Researcher: The target is a DUF600 domain-containing protein from Pseudoalteromonas, possibly just one domain of it. The site spans its N-terminal region, a strand with its flanking residues, and the C-terminal tail. The binder is a 121-residue nanobody.

Target sequence: MGIDIKYLQRIVDEVLKASALKDITWSTLALVLTREDQGFANAGFYYQDDGSATPFYVNSNEHLVLSDMVQDMQQEITRQGPLQIQQLLVQIQQKSGFFKADFEFKNHQRWDFNTTELEPLQALLKPDFSE

Starting nanobody: EVQLVESGGRLVRTGGSLRLSCAASGRTFGIARSGWFRQAPGKEREVVAAISPSGDSTWHADFVKGRFTISRDNAKNTVYLQMNSLKPEDTAVYYCAAVALPSDGRVENYWGQGTQVTVSS

Predicted structure:
């Protein structure tokens, strides 16, 4: 089941405007949006050219806008069938605006930030825009 | 499902000009961004330019700024790269790329087969 890519483009554009990224030099990022009772939470990493990573999240009103955008996309998915987004991974290359996205409809902990050891997740989510 | 076909690559002299074309076809739920990448022998593939679906937003790498211009014609579903003031270091295979959501899958980057540009002294 497919949706119009415009829903993902809106989410990507909102992430790129996030104040948490303002005045920060970064090359790529990965952000995971996770279903909760009242919308979607977010957490992720931004990466330097040398591969070093820093955790971050989109906060304040911006997180609410992101959550609403994911819910708008879920509403369109619901119109087409029974799938519910448990997690959404978005990966973005800053300079080009190219992005990738991966939907998780079953495992609500496929990308689990509730851990003391983030290094495996950081490596798993690291974007590769050369292929 | 998404198919990208480049054309226009050939041998040109230093200082010359060339226009590359990329036609997109196939089944998709939209193309969010299109662009050109290049890969010179022995080097990694690098982004050259990118353009929004409307054409309103463009980006060019510093090493081509002022010389290359990305554009699109949405009636023809085609993206172009106008290459001016060509230098021998521009010699590479040029790939068209797009961010797309196929009928059933994840959003990925899709690539054409490439078109060779060779700039002679």
């Amino acid at each position: 089941m497919g949706i119009d890519i415009k829903y993902l483009q809106r989410i990507v554009d909102e992430v790129l405007k996030a104040s948490a990224l303002k005045d920060i030099t970064w090359s790529t990022l990965a952000l995971v949006l996770t279903r909760e009772d009242q919308g979607f939470a977010n957490a992720g990493f931004y990466y330097q050219d040398d591969g070093s990573a820093t955790p971050f999240y989109v906060n304040s009103n911006e997180h609410l806008v992101l959550s609403d955008m994911v819910q708008d996309m879920q509403q369109e998915i619901t119109r087409q069938g029974p799938l519910q987004i448990q997690q959404l991974l978005v990966q973005i290359q800053q300079k080009s605006g190219f992005f990738k996205a991966d939907f998780e409809f079953k495992n609500h902990q496929r990308w689990d930030f509730n851990t003391t050891e983030l290094e495996p997740l950081q490596a798993l989510l690291k974007p590769d825009f050369s292929e | 499902e998404v198919q990208l076909v480049e054309s226009g690559g050939r041998l040109v002299r230093t200082g010359g000009s060339l226009r590359l074309s990329c036609a997109a076809s196939g089944r998709t739920f939209g193309i969010a961004r299109s662009g050109w990448f290049r890969q010179a022998p022995g080097k990694e593939r690098e982004v050259v330019a990118a353009i929004s679906p409307s054409g309103d937003s463009t980006w060019h790498a510093d090493f081509v700024k002022g010389r290359f211009t990305i554009s699109r014609d949405n009636a023809k579903n085609t993206v172009y790269l106008q290459m001016n003031s060509l230098k021998p270091e521009d010699t590479a295979v040029y790939y068209c790329a797009a961010v797309a959501l196929p009928s059933d899958g994840r959003v990925e980057n899709y690539w054409g087969q490439g078109t060779q540009v060779t700039v002679s002294s």

Modeller: Structures and outcomes here are all computed rather than measured, with effects on binding inferred from models of the complex. Numbering runs sequentially along each chain and follows no antibody scheme. Each variant is compared with the template it comes from, meaning the best design so far.

Researcher: Does Val99Ala, in CDR3, make the nanobody bind the target better?

Modeller: No, it is predicted to bind far worse. The binder's Val99 rests against the target's Phe98 and Phe99, and with alanine there is no reliable placement of the nanobody. Trimming the side chain probably removes hydrophobic packing against these aromatic residues. The starting design remains the template.

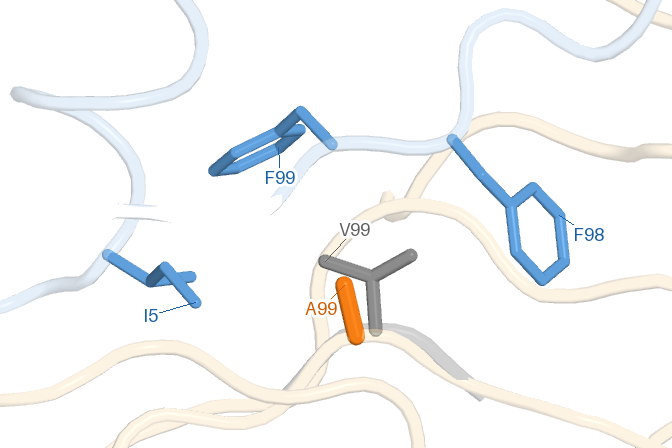
Val99Ala near target Ile5, Phe98 and Phe99, with the old side chain gray, the new one orange and target residues blue. Dashes in these pictures mark polar contacts in a single prediction; a bond that most other predictions lack is treated as absent in the text.

Researcher: True or false: Pro53Ala in CDR2, together with Gly105Leu in CDR3, would boost affinity.

Modeller: True, predicted affinity goes up. Binder position 53 makes no consistent contact with either residue in place. Neither does Gly105, but leucine there reaches the target's Met1, Ile3, Phe103 and Phe105. The binder's Arg33 also gains a hydrogen bond to the backbone of target Ser96. Covering that hydrophobic patch is the likeliest explanation, though neither change is tested alone. Both go into the new template.

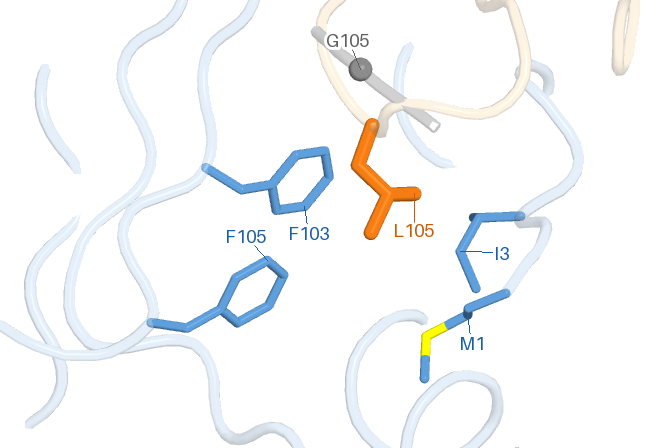
Gly105Leu with target Met1, Ile3, Phe103 and Phe105.

Researcher: Does Val99Thr turn this into a better or a worse binder?

Modeller: A much worse one, by prediction, so valine stays. Threonine keeps the contact with target Phe99 but loses the one with Phe98. It has nearly the shape of valine, with a hydroxyl replacing a methyl, which suggests that a polar group is poorly tolerated beside these rings.

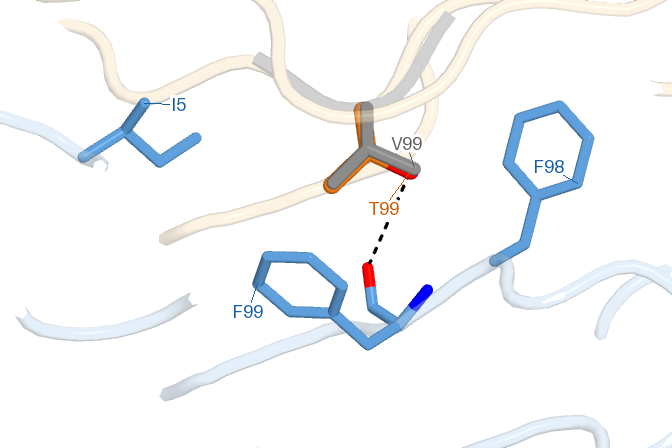
Val99Thr with target Ile5, Phe98 and Phe99.

Researcher: Does Arg106Thr, in CDR3, improve binding?

Modeller: No, it makes modelled binding worse. The binder's Arg106 lies against the target's Asp102 and forms a salt bridge with it. Threonine, short and uncharged, only grazes target Ala101 and Asp102. The lost charge pair probably accounts for the decline, and the template keeps arginine.

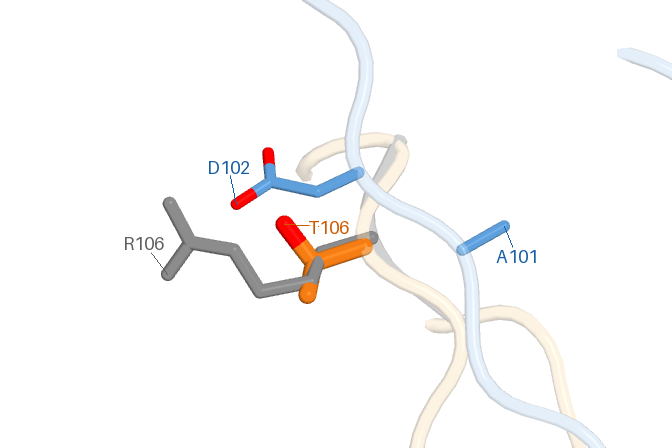
Arg106Thr beside target Ala101 and Asp102.

Researcher: Should I expect Gly35Val, in CDR1, to boost binding?

Modeller: No, expect a steep decline. The binder's Gly35 sits just within reach of target Phe98, and the valine variant gives no dependable model of the complex. My inference is that the absence of a side chain leaves room for the ring, and a branched one crowds it. Glycine stays.

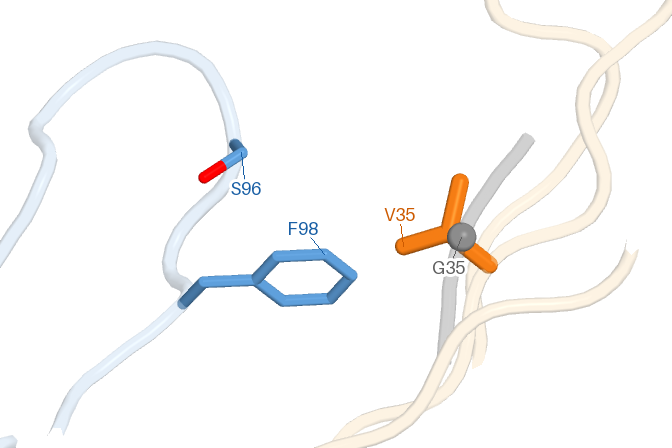
Gly35Val with target Ser96 and Phe98.

Researcher: Does combining Gly30Ser in CDR1 with Val99Ala make it bind better?

Modeller: No, the pair is predicted to bind worse, and neither is kept. Ser30 packs against target Ile5, which glycine only brushes, while Ala99 holds on to target Phe98 but loses Phe99. The hydrogen bond from binder Arg33 also moves from the backbone of target Ser96 to that of Gly97. Given its earlier result alone, Val99Ala is the likelier cause, and the serine's own effect is unknown.

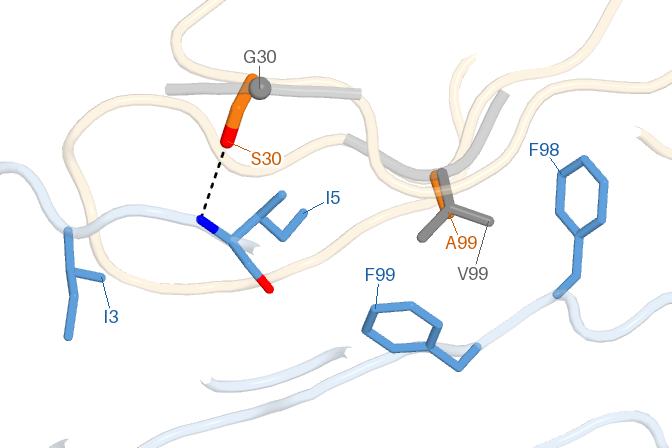
Gly30Ser and Val99Ala with target Ile3, Ile5, Phe98 and Phe99.

Researcher: True or false: Ala97Phe, at the start of CDR3, would raise affinity.

Modeller: False; predicted affinity drops sharply. The binder's Ala97 already meets target Phe98, and with phenylalanine the nanobody has no convincing bound position. Aromatic rings can pack well together, but this space seems sized for something as small as a methyl group. The template retains alanine.

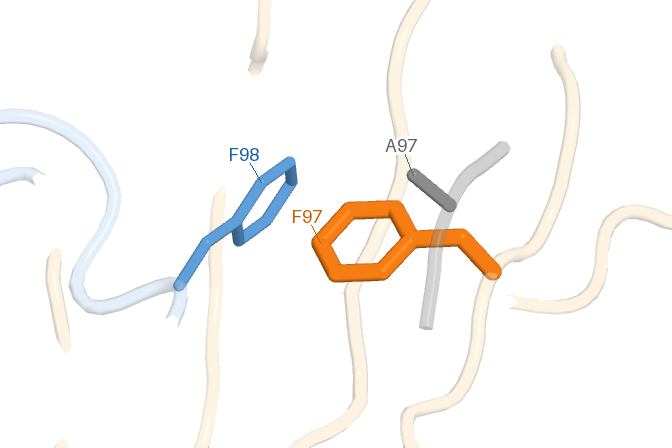
Ala97Phe beside target Phe98.

Researcher: And its neighbour, Ala98Tyr: a better or a worse binder?

Modeller: A worse binder in the prediction, so it is dropped. Alanine and tyrosine alike make only marginal contact with target Phe98. The larger side chain adds no packing on the target, but the contacts don't explain the decline.

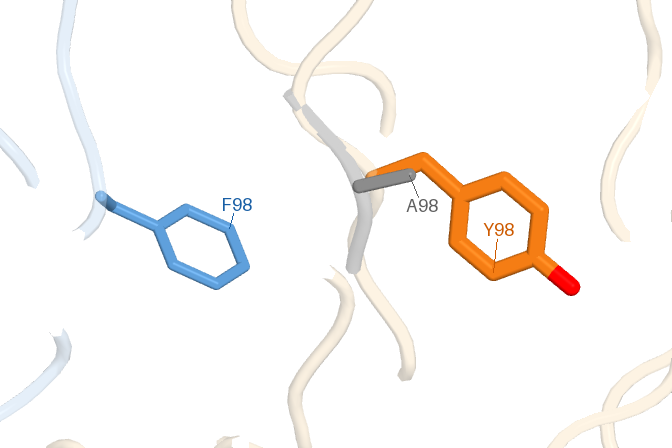
The binder's Ala98Tyr beside the target's Phe98.

Researcher: Do Val107Tyr and Asn109Glu, together in CDR3, improve binding?

Modeller: No, they make predicted binding far worse. In the template, Val107 nestles among target Ile5, Phe99, Lys100 and Ala101, with a backbone-to-backbone hydrogen bond to Ala101. Asn109 hydrogen-bonds to the backbone of target Phe99 and touches Lys100 and Phe129. The variant cannot be placed with confidence. Tyrosine may be too bulky to let the backbones pair, and glutamate lacks asparagine's side-chain hydrogen-bond donor. Either or both could be responsible, and neither is carried forward.

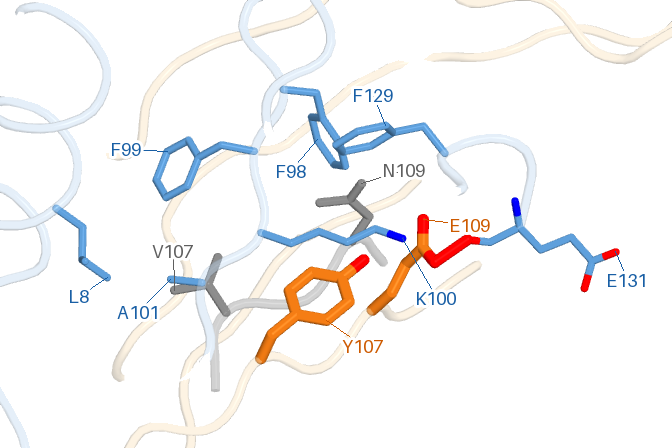
Val107Tyr and Asn109Glu with target Leu8, Phe98, Phe99, Lys100, Ala101, Phe129 and Glu131.

Researcher: Should I expect a boost from Arg33Glu with Ser34Asp, in CDR1?

Modeller: No, expect a large decline. The binder's Arg33 lies along target Ser96, Gly97 and Phe98 and hydrogen-bonds to the Ser96 backbone, while Ser34 only skims Phe98. With both replaced, no trustworthy complex emerges. Adjacent carboxylates are plausibly costly to bury beside an aromatic ring and backbone carbonyls, though their effects can't be separated. The template is unchanged.

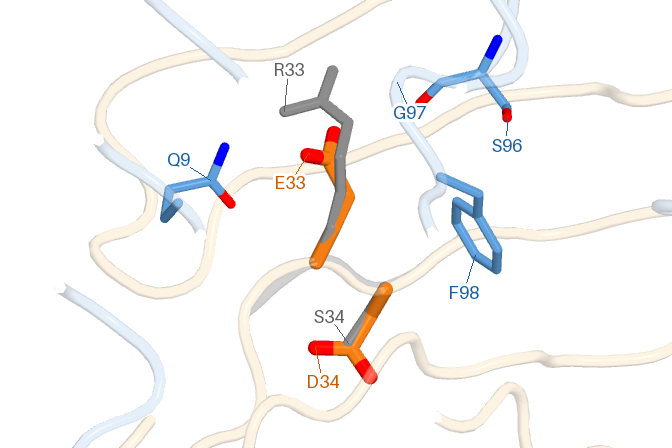
Arg33Glu and Ser34Asp, laid onto the template's pose, with target Gln9, Ser96, Gly97 and Phe98.

Researcher: Does Gly35Ala make the nanobody bind better?

Modeller: No, it binds worse in the model. Alanine packs against target Phe98, which glycine hardly reaches, so an added contact need not be a gain. Alongside the larger loss with valine, this suggests that bulk here crowds the ring or disturbs a backbone shape suited to glycine. Gly35 is retained.

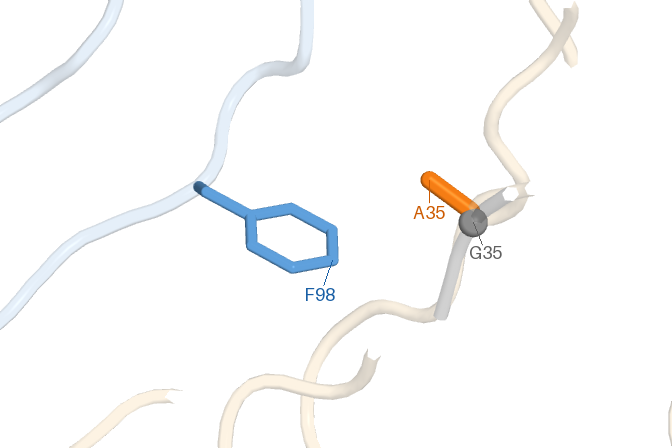
Gly35Ala beside target Phe98.

Researcher: True or false: Pro102Asp, in the binder's CDR3, would boost affinity.

Modeller: True, computed affinity rises a great deal, and this becomes the template. Neither proline nor aspartate makes a lasting contact with the target. The contact gained is elsewhere, between framework Val47 and target Lys95. Replacing proline might let the loop settle differently, and aspartate suits an exposed position, but the contacts don't account for a gain this large.

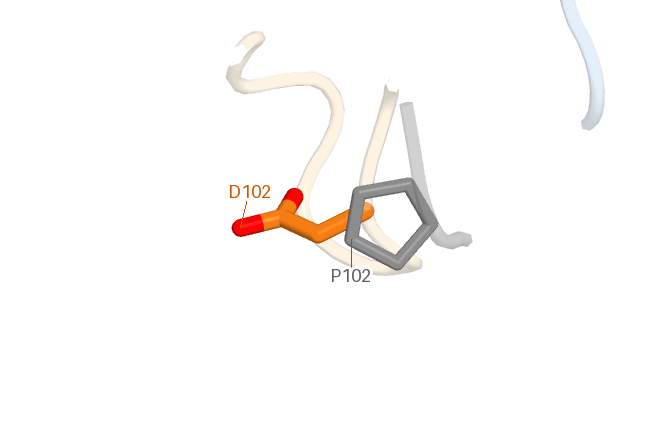
The binder's Pro102Asp, with no target residue close enough to be drawn.

Researcher: On this template, does Val99Ala give a better or a worse binder?

Modeller: A worse one, as modelled. Alanine again keeps target Phe98 and loses Phe99. Other contacts shift too: binder Ala50 picks up target Ser96 and Phe98, binder Trp59 picks up Lys95, and Val47 loses Lys95 and Ser96. That rearrangement apparently fails to make up for the smaller side chain, so valine stays.

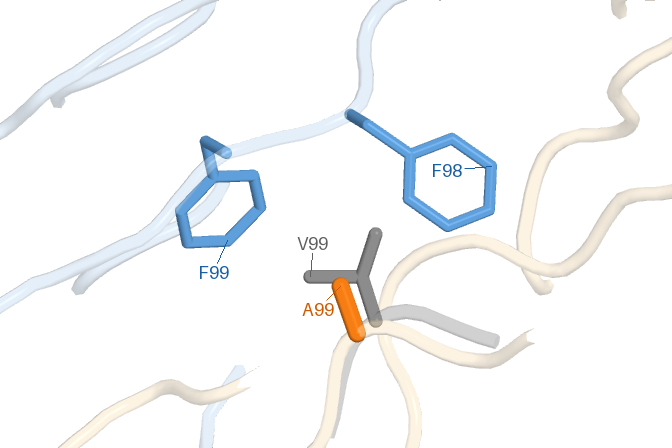
Val99Ala with target Phe98 and Phe99.

Researcher: Does Arg33Gln improve binding?

Modeller: No, it weakens predicted binding, and arginine is kept. Glutamine preserves both the hydrogen bond to the target's Ser96 backbone and the packing against Gly97 and Phe98. Binder Ala50 even gains contact with target Ser96, and Val107 with target Leu8. The contacts leave the loss unexplained, although arginine's charge or length may matter.

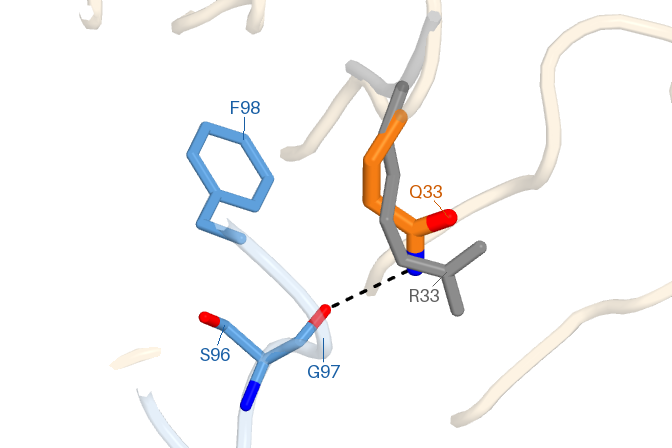
Arg33Gln with target Ser96, Gly97 and Phe98.

Researcher: Should I expect Val99Thr to boost binding on the current template?

Modeller: No, expect a major decline. As before, threonine touches target Phe99 but not Phe98. Binder Asn109 also loses its hydrogen bond to the Phe99 backbone, and Val47 leaves target Lys95, while binder Ala50 and Trp59 gain target Ser96 and Lys95 respectively. Threonine fares worse than alanine on this template, suggesting that polarity costs more here than lost volume. The change is not adopted.

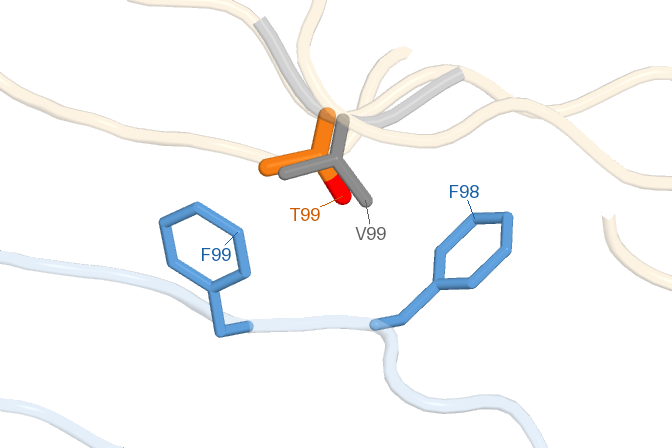
Val99Thr with target Phe98 and Phe99.

Researcher: Which design is best overall?

Modeller: The one carrying Pro53Ala, Gly105Leu and Pro102Asp. It is predicted to bind far better than the start, and its interface is modelled with confidence.

Final sequence: EVQLVESGGRLVRTGGSLRLSCAASGRTFGIARSGWFRQAPGKEREVVAAISASGDSTWHADFVKGRFTISRDNAKNTVYLQMNSLKPEDTAVYYCAAVALDSDLRVENYWGQGTQVTVSS

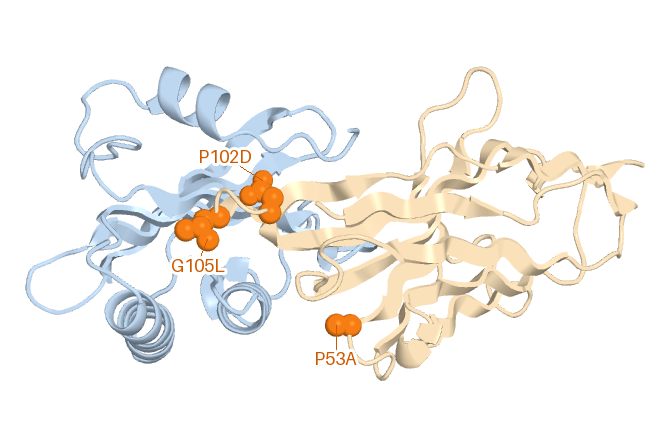
The whole final complex, with the target pale blue, the binder pale orange and the side chains from Pro53Ala, Pro102Asp and Gly105Leu as orange spheres.

Researcher: What does this target want from a binder?

Modeller: The predictions favor a close, nonpolar fit around the target's Phe98 and Phe99. On the binder, that means valine at 99, a small alanine at 97 and glycine at 35. Along the same target strand, the favored design has Val107 pairing with the Ala101 backbone, Asn109 bonding to the Phe99 backbone and a positive Arg106 meeting target Asp102. Arginine is also preferred at binder position 33, beside target Ser96 to Phe98.

The predicted gains come from positions that start without steady contacts. One is a hydrophobic Leu105 reaching target Ile3 and Phe105, introduced together with Ala53. The other is aspartate replacing proline at binder position 102.

The predictions argue against shrinking binder position 99 or making it polar, adding bulk at 35, 97 or 98, and giving up the arginine at 33 or 106. They also disfavor an acidic pair at 33 and 34, and Tyr107 combined with Glu109.